Designing a minibinder for a Streptomyces acyl carrier protein

Target acyl carrier protein: MSDTTRSADLRDVMGQVLGVDASELADDFGPNQVATWTSLKHLELVVSLEEVYGVSLTQQDVRAMRSVAAVREILAGHGVTA

Starting binder: PSREFREAVREFFREELGKLPEEDFRGDEPSDETLDKILPILNEMYKKLSTPEERREALKILIEAIKERIREVNA

All structures and outcomes here are computer predictions, and none has been confirmed by experiment.

Problem: In helix 3, binder Leu59 rests against target Leu43, Val46 and Val47. What does p.Leu59Ala do?

Solution: Predicted binding is far weaker. Alanine reaches only target Val47, probably leaving a hydrophobic patch poorly covered. Binder Arg56 also loses its salt bridge and hydrogen bond to the target.

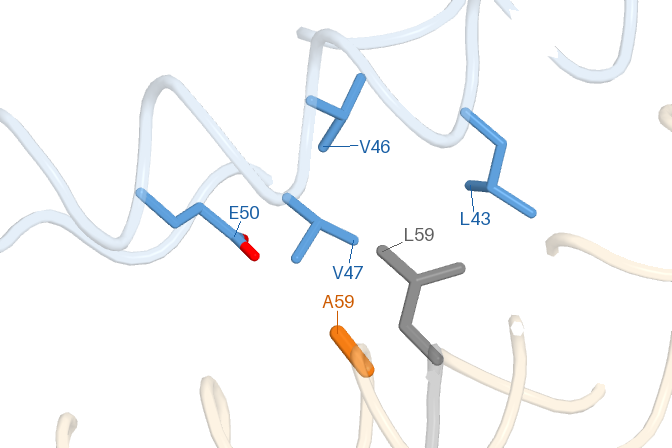
The p.Leu59Ala mutation, with the old side chain gray, the new one orange, and target Leu43, Val46, Val47 and Glu50 blue. The close-ups each come from a single predicted structure, whose polar contacts are dashed; the text follows the consensus of the predictions, so the two can differ.

Problem: Binder Tyr46, in helix 2, has no lasting contact with the target. Does p.Tyr46Leu matter?

Solution: The variant comes out behind in the prediction. Leucine makes no steady contact either, but binder Arg55 replaces Arg56 as the partner of target Glu50. The effect may be indirect, through how the binder's helices sit together.

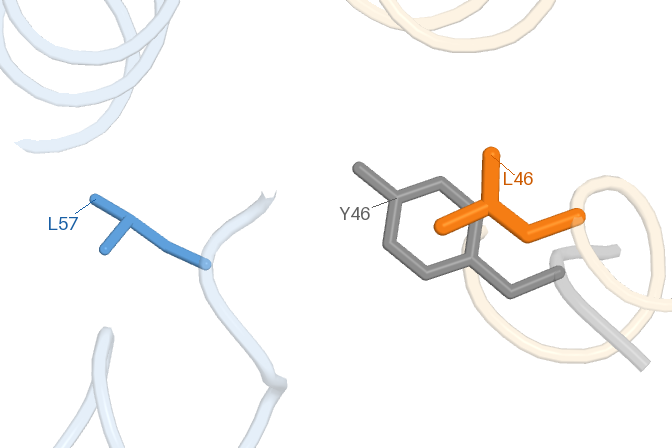
The p.Tyr46Leu mutation with target Leu57.

Problem: Binder Arg56, in helix 3, lies against target Glu50 and Glu51, forming a salt bridge with Glu50 and a hydrogen bond to the Val55 backbone. How does p.Arg56Lys fare?

Solution: It is probably disfavored by the calculation. Lysine retains only the contact with target Glu51. The charge is unchanged, so arginine's longer reach and branched hydrogen-bonding tip may be what counts.

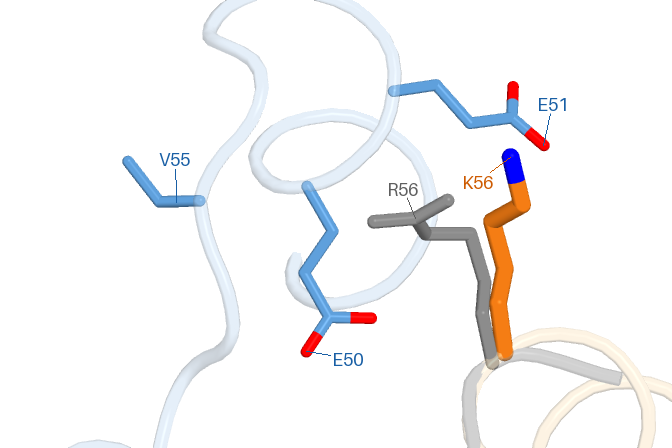
The p.Arg56Lys mutation with target Glu50, Glu51 and Val55.

Problem: Binder Ile63, in helix 3, touches target Leu43 and Glu44. What follows from p.Ile63Leu?

Solution: The mutation is expected to reduce affinity. Leucine keeps target Glu44 but loses Leu43, while binder Ile66 leaves target Leu40 and the Arg56 salt bridge disappears. As the side chains are isomers, shape is the likely cause.

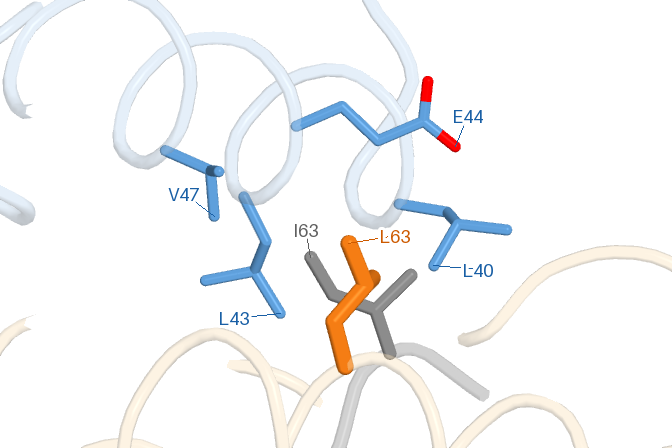
The p.Ile63Leu mutation with target Leu40, Leu43, Glu44 and Val47.

Problem: In helix 2, binder Leu35 meets target Ser39, His42 and Leu43. What is the effect of p.Leu35Met?

Solution: This variant is predicted to bind more tightly and becomes the best design so far. Methionine lies against target Ser39 and Leu40, and binder Asp32 gains a hydrogen bond to the Ser39 backbone. Some contacts are lost, but the flexible, unbranched side chain may let the surfaces settle together better.

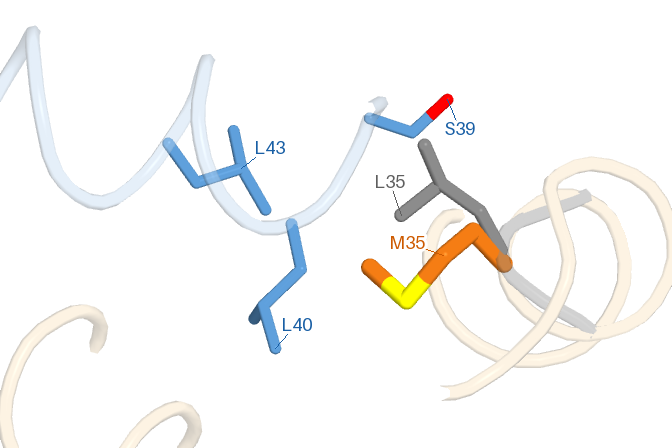
The p.Leu35Met mutation with target Ser39, Leu40 and Leu43, the old binder overlaid on the new pose.

Problem: Binder Lys67, in helix 3, forms a salt bridge with target Glu44. What happens with p.Lys67Asn?

Solution: Predicted binding is weaker. Asparagine only grazes target Leu40, and binder Met35 loses its contact with that leucine. A short, neutral side chain apparently cannot replace the charge pair.

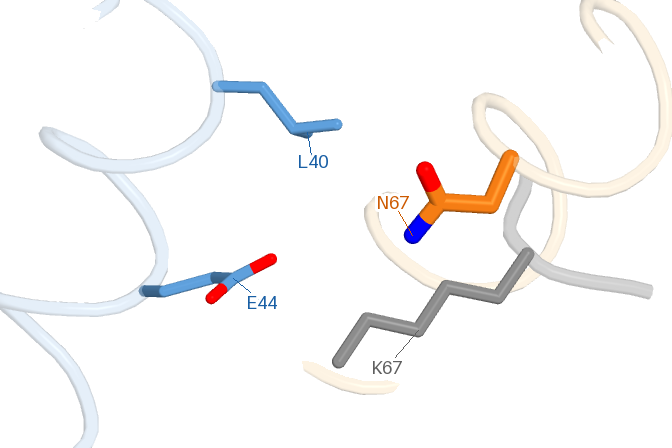
The p.Lys67Asn mutation with target Leu40 and Glu44.

Problem: Binder Asp32, early in helix 2, hydrogen-bonds to the side chain and backbone of target Ser39. How does p.Asp32Trp compare?

Solution: It comes out ahead in the prediction and joins Met35 in the best design so far. Tryptophan spreads across target Pro31, Trp37, Thr38, Ser39, His42 and Arg66. Binder Met35 moves from target Leu40 to Leu43, and binder Asp36 gains a salt bridge with target Arg63. The surface buried by the broad ring plausibly outweighs the lost hydrogen bonds.

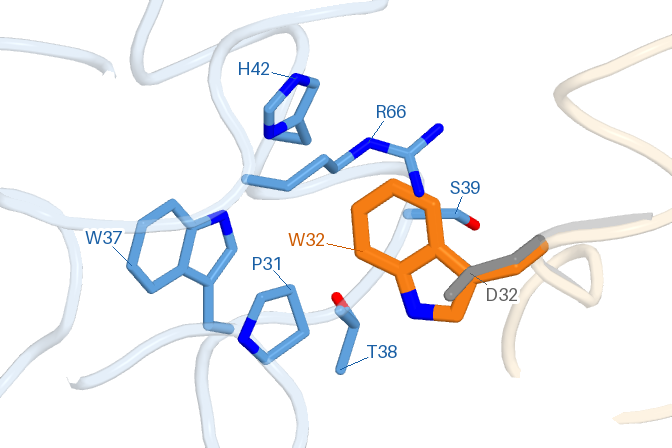
The p.Asp32Trp mutation with target Pro31, Trp37, Thr38, Ser39, His42 and Arg66, the old binder overlaid on the new pose.

Problem: From the loop before helix 2, binder Glu29 touches target Thr38 and Leu40 and hydrogen-bonds to Thr38. What does the charge reversal p.Glu29Arg do?

Solution: Predicted affinity is about the same, so Glu29 stays. Arginine touches only target Thr38, without the hydrogen bond, suggesting that neither this bond nor the negative charge contributes much.

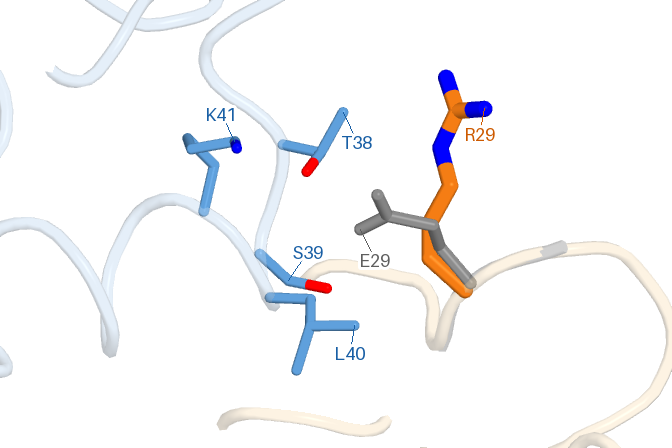
The p.Glu29Arg mutation with target Thr38, Ser39, Leu40 and Lys41.

Problem: Binder Pro52, at the start of helix 3, rests on target Ser56. What comes of p.Pro52Ala?

Solution: The calculation shows no clear preference, and proline is kept. Alanine only brushes target Ser56, so that contact seems to be a minor one.

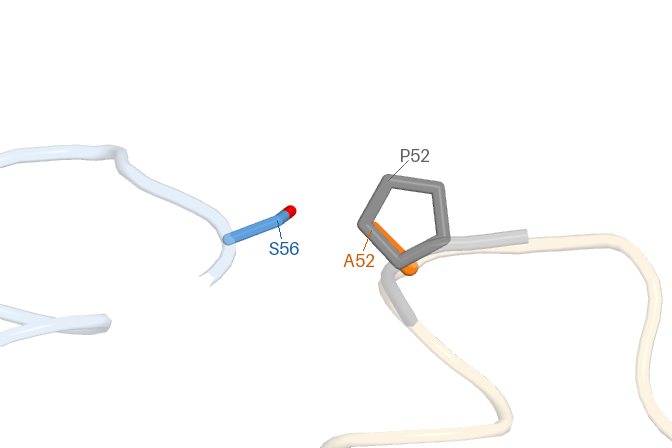
The p.Pro52Ala mutation with target Ser56.

Problem: Binder Glu29 still touches target Thr38 and Leu40. How does the nonpolar substitution p.Glu29Met fare?

Solution: It comes out level in the prediction and is not adopted. Methionine keeps both contacts but drops the hydrogen bond to target Thr38, which again looks dispensable.

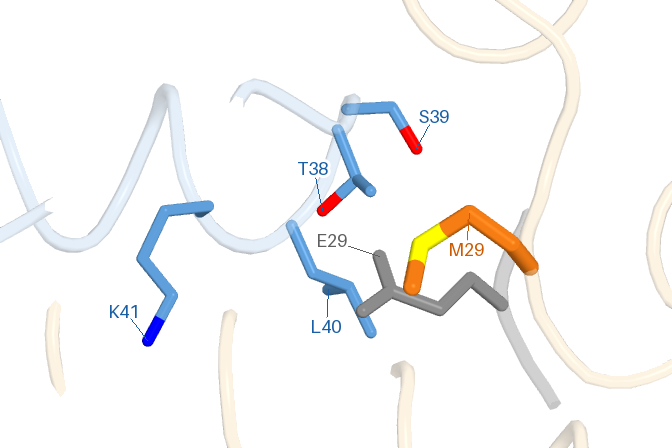
The p.Glu29Met mutation with target Thr38, Ser39, Leu40 and Lys41.

Problem: Binder Asp36, in helix 2, forms salt bridges with target Arg63 and Arg66. What does lengthening it through p.Asp36Glu do?

Solution: Expected affinity hardly changes, and Asp36 remains. Glutamate pairs with target Arg63 alone, implying that the bridge to Arg66 adds little.

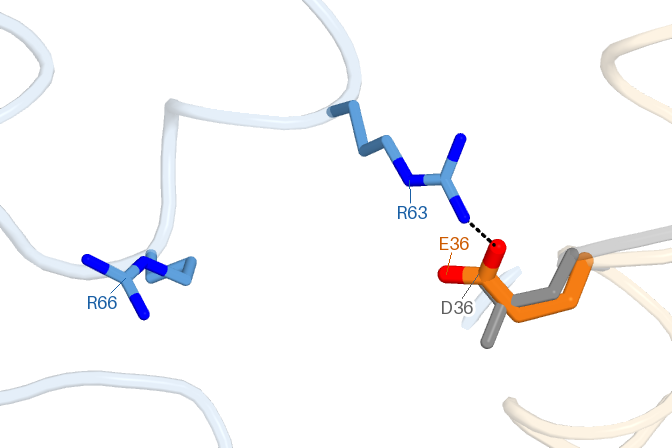
The p.Asp36Glu mutation with target Arg63 and Arg66.

Problem: Binder Ile63 sits against target Leu43 and Glu44. What is the result of p.Ile63Val?

Solution: The variant is predicted to bind more weakly. Valine touches the same residues, and only binder Pro52's contact with target Ser56 goes, so the contacts explain little. Together with the leucine variant, this suggests that both the size and the shape of isoleucine matter.

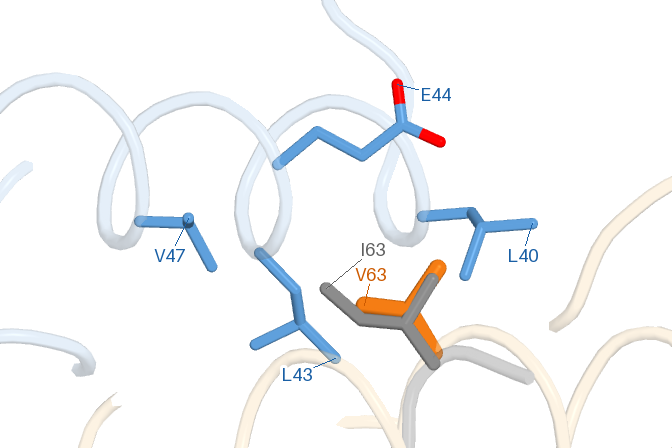
The p.Ile63Val mutation with target Leu40, Leu43, Glu44 and Val47.

Problem: In helix 2, binder Pro40 only skims target Gln59 and Arg63. What does p.Pro40Asp bring?

Solution: The mutation is expected to enhance affinity, and the best design so far now carries it alongside Trp32 and Met35. Aspartate forms a salt bridge with target Arg63, the likely source of the gain. Removing a proline from within a helix may also help.

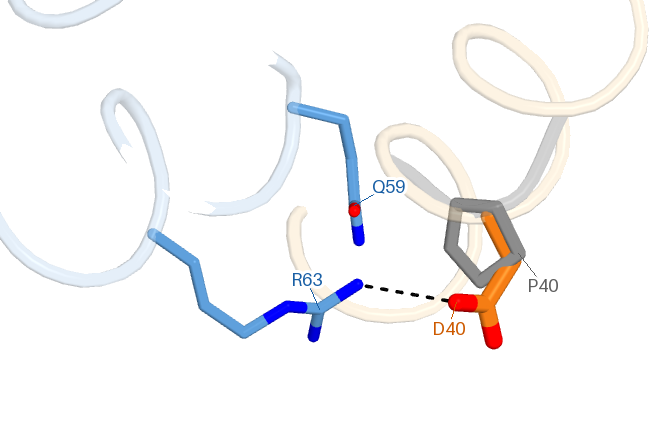
The p.Pro40Asp mutation with target Gln59 and Arg63.

Problem: Binder Asn43, further along helix 2, touches target Gln59. How does p.Asn43Glu compare?

Solution: Predicted binding is essentially unchanged, so asparagine stays. Glutamate also touches target Gln59, as binder Leu42 now does, but the added charge finds no salt-bridge partner, which may explain the tie.

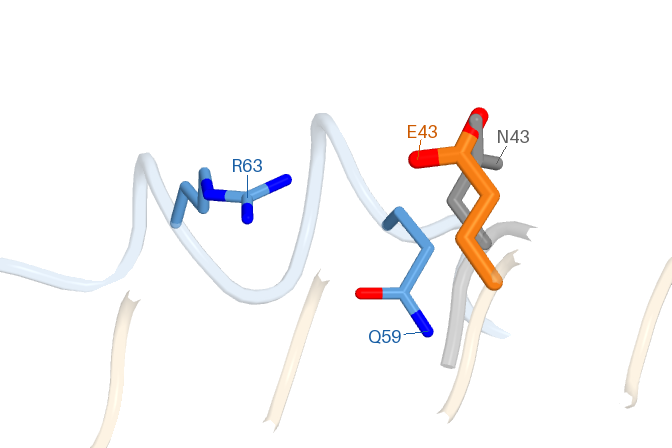
The p.Asn43Glu mutation with target Gln59 and Arg63.

Problem: Binder Leu59 covers target Leu43, Val46 and Val47. What happens with p.Leu59Thr?

Solution: The calculation disfavors it. Like alanine, threonine reaches only target Val47. Both are shorter than leucine, suggesting that this patch needs a larger nonpolar side chain.

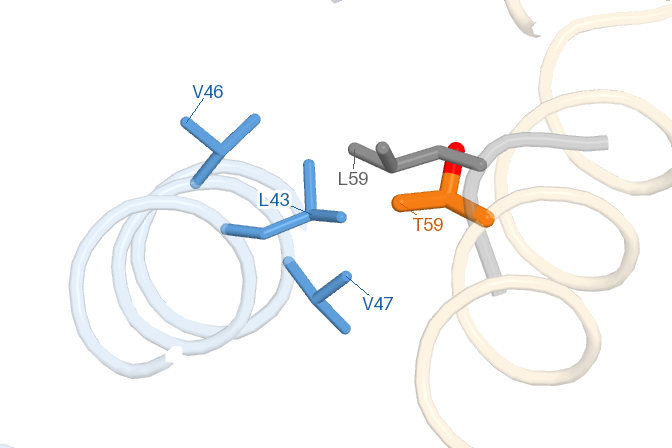
The p.Leu59Thr mutation with target Leu43, Val46 and Val47.

Problem: Binder Leu39, in helix 2, lies against target Val62 and Arg63. What is the effect of p.Leu39Glu?

Solution: It comes out behind in the prediction. Glutamate forms a salt bridge with target Arg63 but gives up Val62. Binder Asp36 and Asp40 already pair with that arginine, so another acid probably adds less than the lost hydrophobic contact supplied.

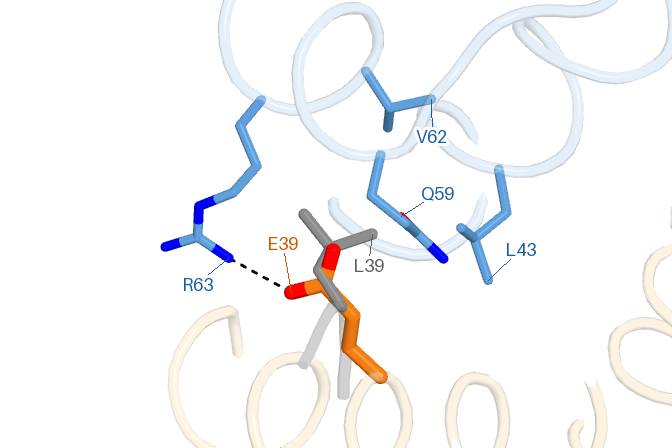
The p.Leu39Glu mutation with target Leu43, Gln59, Val62 and Arg63.

Problem: Binder Glu29 now hydrogen-bonds to target Thr38 and the Leu40 backbone. What does p.Glu29Tyr do?

Solution: Predicted affinity stays much the same, and glutamate is retained. Tyrosine rests on target Thr38 with neither hydrogen bond. As with arginine and methionine, this loop position appears tolerant.

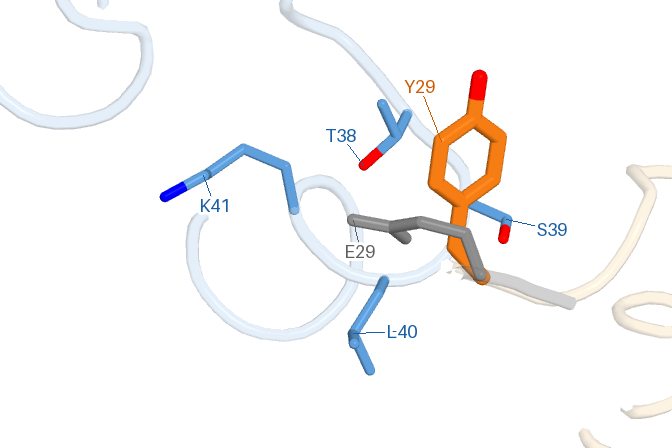
The p.Glu29Tyr mutation with target Thr38, Ser39, Leu40 and Lys41.

The best design overall is p.Asp32Trp+p.Leu35Met+p.Pro40Asp. It comes out far ahead of the starting binder in the prediction, and its interface is modelled with confidence.

Final binder: PSREFREAVREFFREELGKLPEEDFRGDEPSWETMDKILDILNEMYKKLSTPEERREALKILIEAIKERIREVNA

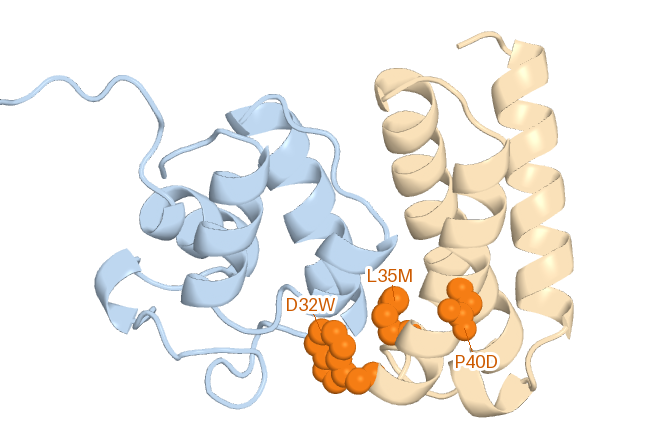
The final complex, with the target pale blue, the binder pale orange, and side chains that differ from the start as orange spheres.

Against this target, the predictions favor well-fitted nonpolar side chains flanked by complementary charges. In binder helix 3, they favor Leu59 over target Leu43, Val46 and Val47, with Ile63 beside it on target Leu43 and Glu44. Binder Lys67 supplies a long, positive partner for target Glu44, and arginine is probably preferable to lysine at binder position 56, facing target Glu50.

In binder helix 2, the predictions favor the broad ring of Trp32 near target Trp37 and His42, flexible Met35 against target Ser39 and Leu43, and nonpolar Leu39 on target Val62. Acids at binder positions 36 and 40 suit target Arg63. Binder positions 29, 43 and 52 tolerate the replacements tried, without gain.

The calculations argue against shrinking binder Leu59, reshaping Ile63, swapping Lys67 for a short neutral residue, or trading Leu39's hydrophobic contact for another salt bridge. They also favor keeping binder Tyr46, even though it makes no steady contact with the target.